Antibody Fv variants against an EthD domain-containing protein

The binder covers a mixed surface on a bacterial EthD domain-containing protein: a helical region rich in acidic and polar residues, a short loop, and largely hydrophobic strands. All effects on binding described here, like the structures behind them, are computed and have not been measured in a laboratory.

Target sequence: MYRLIVCYGHPDSRTAFDQYYHSTHRPLADKIPGVRQWHAGKCTTPDGSKPPYYLVAELVFDSKHAMEAGLASPEGQAAAADIDNFATGGVTMLITDDWTTADSRESR

Starting Fv: VH: QVQLVQSGAEVKKPGASVKVSCKAFGYTFAFYQIHWVRQAPGQGLEWVGWIDPYVSVTRYAQKFQGRVTMTRDTSISTAYMELSRLRSDDTAVYYCARAVFGRGMSFRSWGQGTMVTVSS VL: DIQMTQSPSSVSASVGDRVTIACQASQYINIKLNWYQQRPGKAPQLLIYKASNLYSGVPSRFSGSGSGTDFTLTINSLQPEDFATYYCQQNLNGIYTFGGGTKLEIK

Predicted starting complex, target first:
Amino acid sequence: MYRLIVCYGHPDSRTAFDQYYHSTHRPLADKIPGVRQWHAGKCTTPDGSKPPYYLVAELVFDSKHAMEAGLASPEGQAAAADIDNFATGGVTMLITDDWTTADSRESR
Amino acid sequence: QVQLVQSGAEVKKPGASVKVSCKAFGYTFAFYQIHWVRQAPGQGLEWVGWIDPYVSVTRYAQKFQGRVTMTRDTSISTAYMELSRLRSDDTAVYYCARAVFGRGMSFRSWGQGTMVTVSS
Amino acid sequence: DIQMTQSPSSVSASVGDRVTIACQASQYINIKLNWYQQRPGKAPQLLIYKASNLYSGVPSRFSGSGSGTDFTLTINSLQPEDFATYYCQQNLNGIYTFGGGTKLEIK
Repeated sequence: MYRLIVCYGHPDSRTAFDQYYHSTHRPLADKIPGVRQWHAGKCTTPDGSKPPYYLVAELVFDSKHAMEAGLASPEGQAAAADIDNFATGGVTMLITDDWTTADSRESR
Repeated sequence: QVQLVQSGAEVKKPGASVKVSCKAFGYTFAFYQIHWVRQAPGQGLEWVGWIDPYVSVTRYAQKFQGRVTMTRDTSISTAYMELSRLRSDDTAVYYCARAVFGRGMSFRSWGQGTMVTVSS
Repeated sequence: DIQMTQSPSSVSASVGDRVTIACQASQYINIKLNWYQQRPGKAPQLLIYKASNLYSGVPSRFSGSGSGTDFTLTINSLQPEDFATYYCQQNLNGIYTFGGGTKLEIK
């Protein structure tokens, strides 16, 4: 599995961010072809200190090729362009390739 | 820090092509659009287009459709703009710029500019 | 592409003056408008993003306003370093257009 990790910095207004993300951005992201699962969560820390990010989203694709095709699509480009409309704290993107070993799949 | 370093000045004849490079430093090249903006001597800024370096998606200003090609090589963090069938009115300084999220997709970082002169 | 009409094309002013520069879009662009300052021989620098947001490190004498089609950049109490050319730039739907520029000259 290939995952696009989108880390949003702390926005100028949490209320504005949350409202826009839920009502506008998520429906656009739902249109991206090849997304197998979509997850997003607000960040906390074990000791209650301010986390480095406000919200982390995760888009799961079957493969690198599926991710590239989804992101190159008109829907992928529209979702990426929409980030500017709410991400006032900036964004950091990461790509992860799920680490899978024979031991992990065969473990009992 | 973010830095964009462009290739050197070019002198071309009408009908030729030019390819300008823009090498990026100080950030993850693949995740940010690279834009090209030109400025003829004594004239205003003119947007040429952008490239998404990760998936090589491009958008061009209507004026340049069919004459411009934007490419990149992510292994060396470099974007390219090629302009074909050059005319004298293509004489300009060509800038690359990086667009940033959360700031209006505005151009925070600019290259130093590349002078392209088209003369007979 | 969306056309951006910027006025005036040039303005003469003195240090301490207040200057207003207008920018009009050919169609509705919401707040998808940025302002840049360019000094001679230099690349442009960002001043204002999303019509009214002051970029980090830009002096508070600069302000932007407007939405839809009509936008203004205002410089209160001009300083010597403010004599430059100013450009608006729209970016609705990922297509970018600059205004023609306003050259601000010392009187």

H: and L: mark the binder's heavy and light chains, and residues without a prefix belong to the target. Numbering is sequential along each chain and follows no antibody scheme. Each mutant is made from, and compared with, the parent sequence, meaning the best design so far.

At the start, CDR-H1 lies against Met93 and Ile95, while CDR-H2 covers Glu68, Leu71, Ala72 and Gln77. CDR-H3 meets Asp84 and its surroundings, joined there by CDR-L2.

Mutant 1. L:p.Gly94Gln adds a side chain in CDR-L3, where glycine has no steady contact with the target. This variant is predicted to bind more tightly than the parent sequence, and the edit is carried forward. The glutamine rests against helical Ala81, probably covering surface that glycine cannot reach.

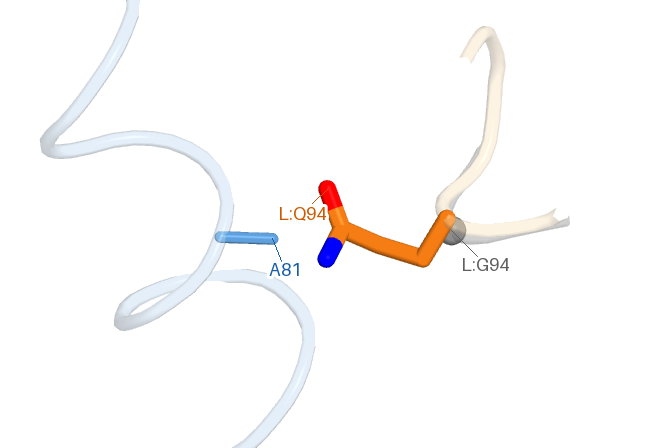
L:p.Gly94Gln beside Ala81, with the old residue in gray, the new side chain in orange and target residues in blue. These views use one predicted model apiece and draw its polar contacts as dashes; the text follows the consensus of the predictions, so the two can differ.

Mutant 2. H:p.Arg103Ser shortens a CDR-H3 residue that hydrogen-bonds to Asp84 through its backbone and also bonds to the backbone of Thr88. The computed outcome for target engagement is a large loss, so arginine stays. No reliable pose emerges, but serine is presumably too short to reach the Thr88 loop as arginine does.

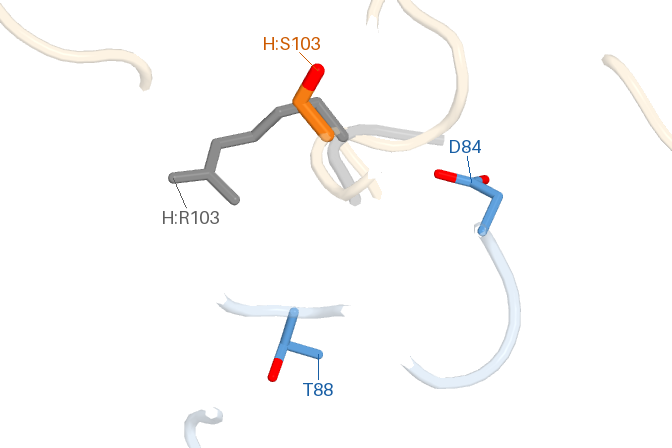
H:p.Arg103Ser with Asp84 and Thr88.

Mutant 3. H:p.Gly102Lys puts a long, positive side chain on a CDR-H3 glycine whose backbone bonds to Asp84. Following this edit, the modelled complex is far less stable, and glycine is retained. The binder cannot be placed with confidence. Crowding or a distorted loop may outweigh any attraction between lysine and the aspartate.

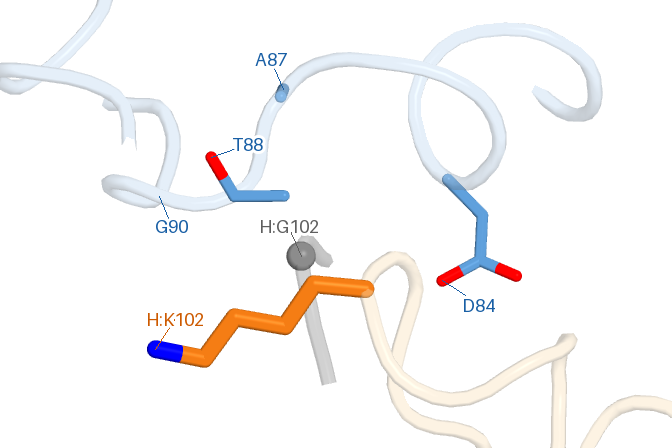
H:p.Gly102Lys with Asp84, Ala87, Thr88 and Gly90.

Mutant 4. H:p.Tyr54His changes the CDR-H2 ring that lies against Glu68, Leu71 and Ile95. Predicted binding deteriorates sharply, and the edit is dropped. The pose is too uncertain to assign contacts, though the more polar histidine is plausibly a poor partner for the target's leucine and isoleucine.

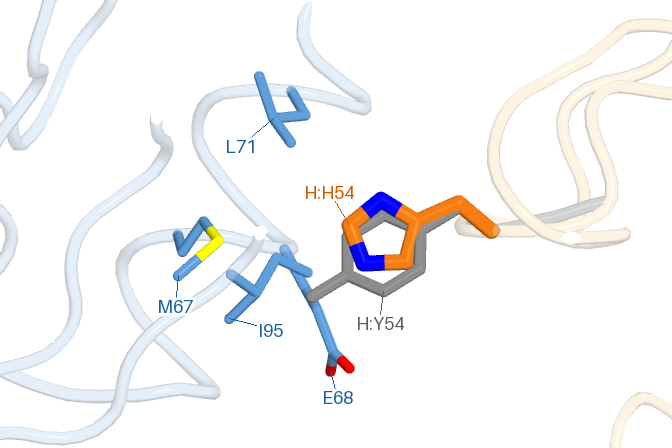
H:p.Tyr54His with Met67, Glu68, Leu71 and Ile95.

Mutant 5. H:p.Asp52Phe replaces a CDR-H2 aspartate, hydrogen-bonded to Gln77, with an aromatic residue. The variant is expected to bind more tightly than the parent sequence and takes its place. Phenylalanine only grazes Gln77, while H:Tyr54 gains contact with Met67. A shift in the loop's packing may help, but the contacts at H:52 do not explain the gain.

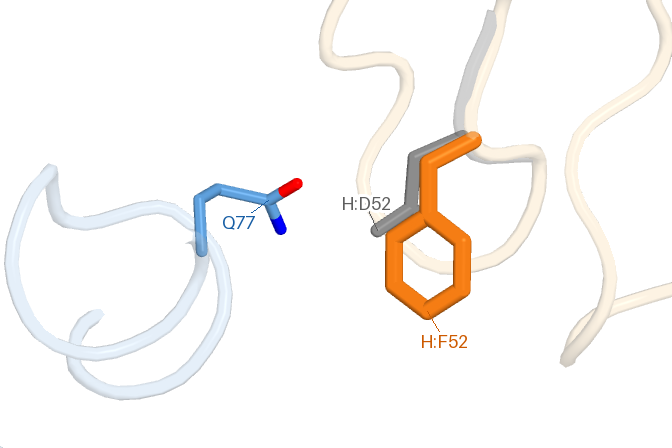
H:p.Asp52Phe with Gln77.

Mutant 6. H:p.Gly104Val introduces a branched side chain at another CDR-H3 glycine that bonds to Asp84 through its backbone. The predicted result is a large loss of engagement, leaving the parent sequence unchanged. There is no dependable pose. Valine allows a much narrower range of backbone angles than glycine and may not fit this turn.

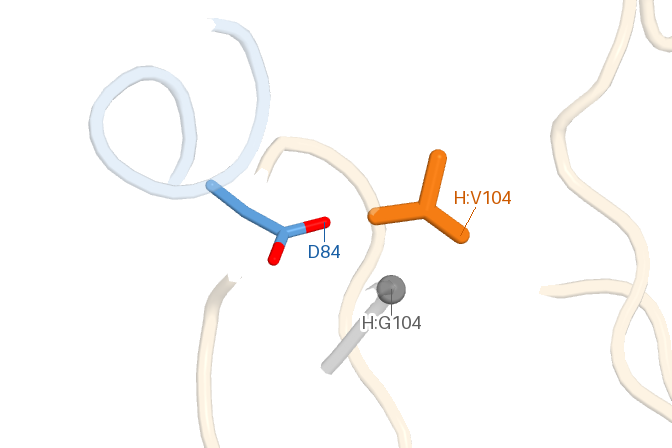
H:p.Gly104Val, overlaid on the pose of the parent sequence, with Asp84.

Mutant 7. H:p.Phe101Ile trades an aromatic ring for a smaller aliphatic group where CDR-H3 meets Ile83, Val91 and Met93. After the edit, the complex is computed to be more stable, and isoleucine is carried forward. It keeps Ile83 and Val91 but gives up Met93, suggesting that fit matters more than reach on this hydrophobic patch.

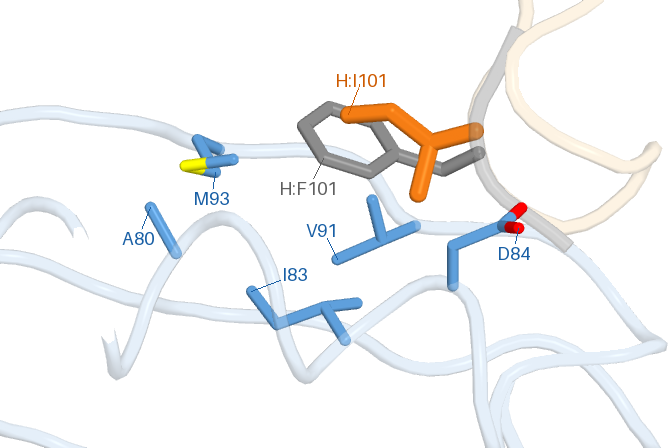
H:p.Phe101Ile with Ala80, Ile83, Asp84, Val91 and Met93.

Mutant 8. H:p.Phe52Ser places a small polar residue where phenylalanine brushes Gln77. Binding is predicted to deteriorate greatly, so phenylalanine remains. The model settles on no trustworthy pose. Serine may supply neither the bulk of phenylalanine nor the hydrogen bond that aspartate makes here.

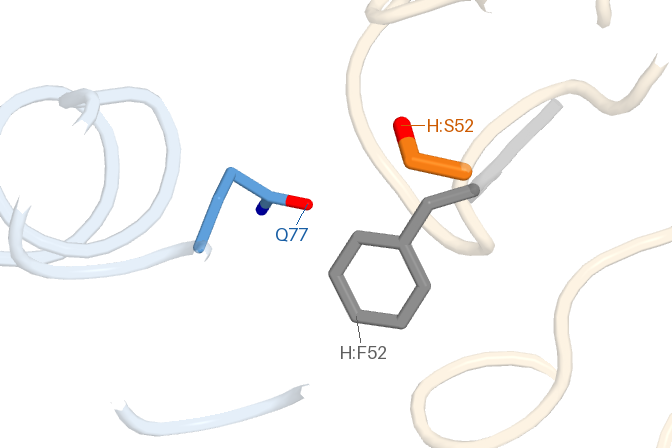
H:p.Phe52Ser, overlaid on the pose of the parent sequence, with Gln77.

Mutant 9. H:p.Gly104Arg brings a positive charge to a position whose backbone bonds to Asp84. This variant is expected to bind far less tightly than the parent sequence and is set aside. Its placement is uncertain. Since flexible arginine fares like branched valine, the likely difficulty is having a sizeable side chain here at all.

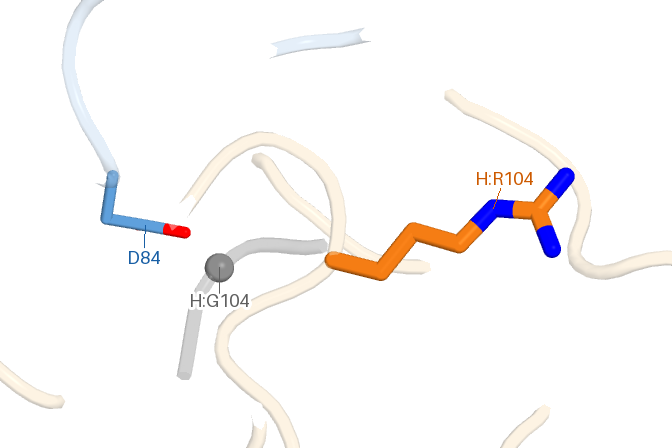
H:p.Gly104Arg, overlaid on the pose of the parent sequence, with Asp84.

Mutant 10. H:p.Met105Asn substitutes a shorter, polar residue for the CDR-H3 methionine that leans on Asp84 and bonds to it through the backbone. The modelled outcome is essentially no change in engagement, and the parent sequence keeps methionine. Asparagine preserves both contacts, which suggests that the backbone does most of the work here.

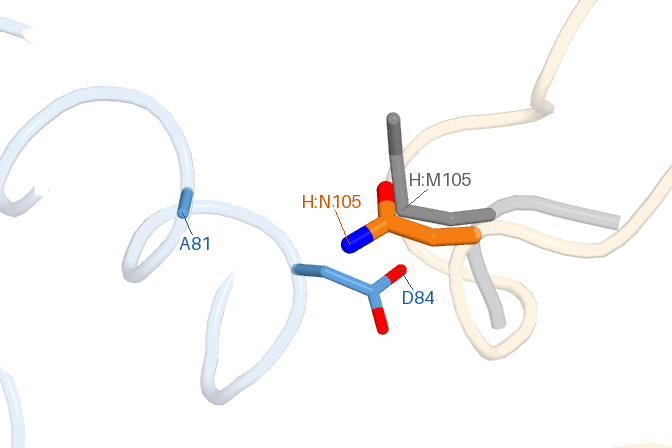
H:p.Met105Asn with Ala81 and Asp84.

Mutant 11. H:p.Phe52Asp and H:p.Tyr54Leu together replace the phenylalanine that skims Gln77 and the tyrosine that contacts Glu68, Leu71 and Ile95. Following these edits, the predicted complex is more stable, and both are carried forward. H:Asp52 restores the hydrogen bond to Gln77, H:Leu54 touches Leu71 and Ile95 only lightly, and H:Phe31 gains contact with Leu94. Removing both rings may let the heavy chain settle against the strand, but neither edit can be credited alone.

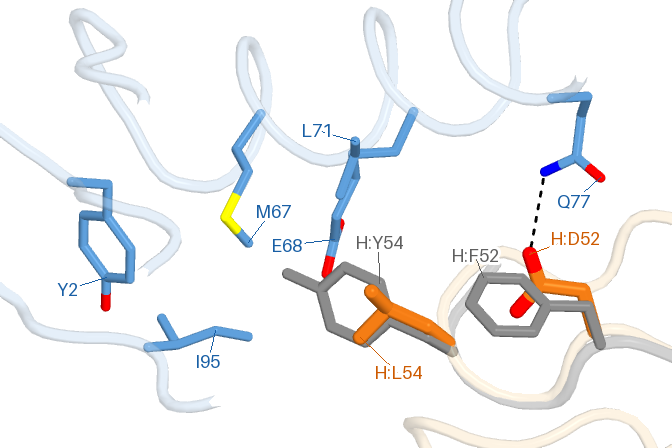
H:p.Phe52Asp and H:p.Tyr54Leu with Tyr2, Met67, Glu68, Leu71, Gln77 and Ile95.

Mutant 12. L:p.Lys50Asp reverses the charge of a CDR-L2 lysine that lies against Asp84, forms a salt bridge with it and bonds to its backbone. Computed binding deteriorates, and lysine stays. The new aspartate sits close to Asp84 and probably repels it. L:Lys32 picks up a salt bridge to Asp84, apparently without making up the difference.

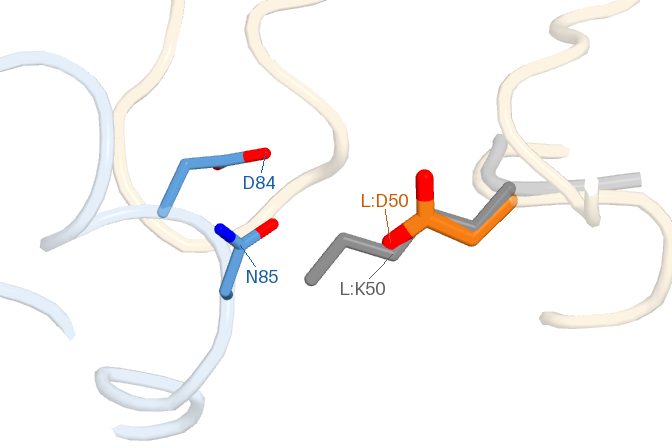
L:p.Lys50Asp with Asp84 and Asn85.

Mutant 13. H:p.Gly104His adds a ring at the glycine whose backbone bonds to Asp84. The variant is predicted to bind much less tightly than the parent sequence and is not kept. Histidine makes only marginal contact with Asp84, and L:Lys50 loses both its salt bridge and its hydrogen bond to that residue. Bulk here seems to disrupt the hold of both chains on the aspartate.

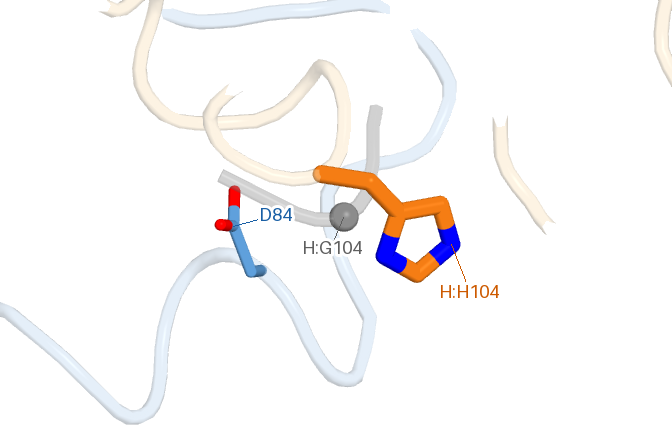
H:p.Gly104His with Asp84.

Mutant 14. L:p.Lys50Met removes the charge paired with Asp84, while L:p.Gln94His changes the residue resting on Ala81. The expected outcome for engagement is a large loss, and neither edit is retained. Histidine still contacts Ala81, but methionine scarcely reaches Asp84 and makes neither polar interaction. Those missing interactions are a plausible cause, although the loss exceeds that from charge reversal alone, so histidine may contribute.

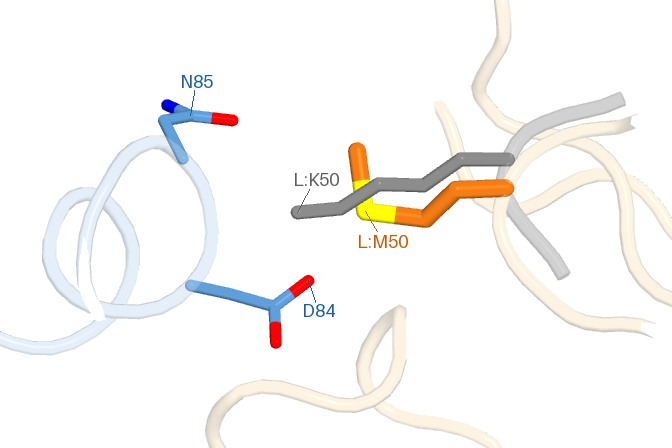
L:p.Lys50Met with Asp84 and Asn85.

Mutant 15. H:p.Phe31Tyr adds a hydroxyl to the CDR-H1 ring covering Met93, Leu94 and Ile95, and H:p.Gly104Leu replaces the glycine bonded to Asp84. Predicted binding deteriorates severely, and the parent sequence stands. No reliable pose is available. The other H:104 mutants make leucine the likelier cause, leaving the effect of tyrosine unknown.

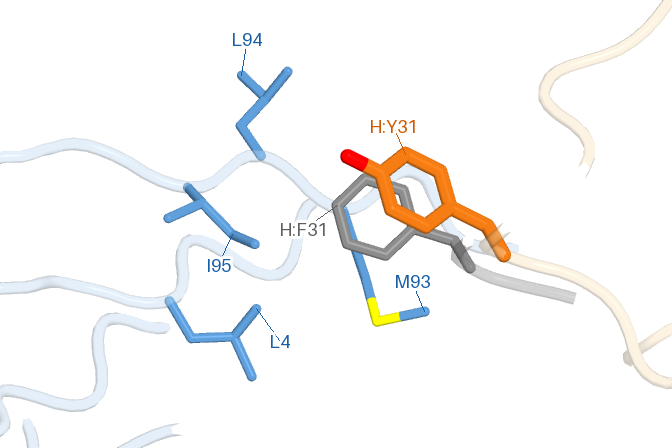
H:p.Phe31Tyr with Leu4, Met93, Leu94 and Ile95.

The best-ranked design is mutant 11, which differs from the start by H:p.Tyr54Leu, H:p.Phe101Ile and L:p.Gly94Gln. Its predicted binding is far better than that of the starting Fv, and its interface is modelled with confidence.

Final Fv: VH: QVQLVQSGAEVKKPGASVKVSCKAFGYTFAFYQIHWVRQAPGQGLEWVGWIDPLVSVTRYAQKFQGRVTMTRDTSISTAYMELSRLRSDDTAVYYCARAVIGRGMSFRSWGQGTMVTVSS VL: DIQMTQSPSSVSASVGDRVTIACQASQYINIKLNWYQQRPGKAPQLLIYKASNLYSGVPSRFSGSGSGTDFTLTINSLQPEDFATYYCQQNLNQIYTFGGGTKLEIK

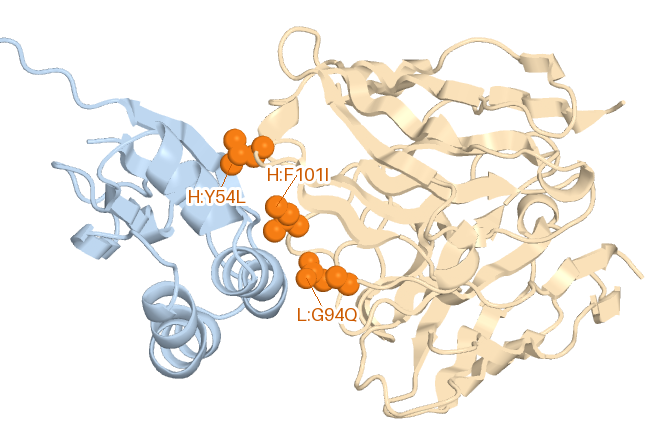
The whole final complex, with the target in pale blue, the binder in pale orange and side chains that differ from the start as orange spheres.

The predictions favor a binder organized around Asp84. The backbone from H:Gly102 to H:Met105 hydrogen-bonds to it, L:Lys50 supplies the opposite charge, and the long side chain of H:Arg103 reaches Thr88. Glycine is preferred at H:102 and H:104, whereas H:105 accepts methionine or asparagine.

Around that center, they favor hydrophobic cover for the strand, with phenylalanine at H:31 and isoleucine at H:101, and a glutamine at L:94 to reach Ala81. In CDR-H2, the best pairing tried is aspartate at H:52, bonded to Gln77, with leucine at H:54. H:Val55 and H:Val57 lie on the helical surface, H:Tyr32 bonds to the Val91 backbone and L:Lys32 bonds to Asn85, though no mutant tests these positions. The changes to avoid are added bulk at H:102 or H:104, serine at H:52 or H:103, histidine at H:54, and loss of the positive charge at L:50.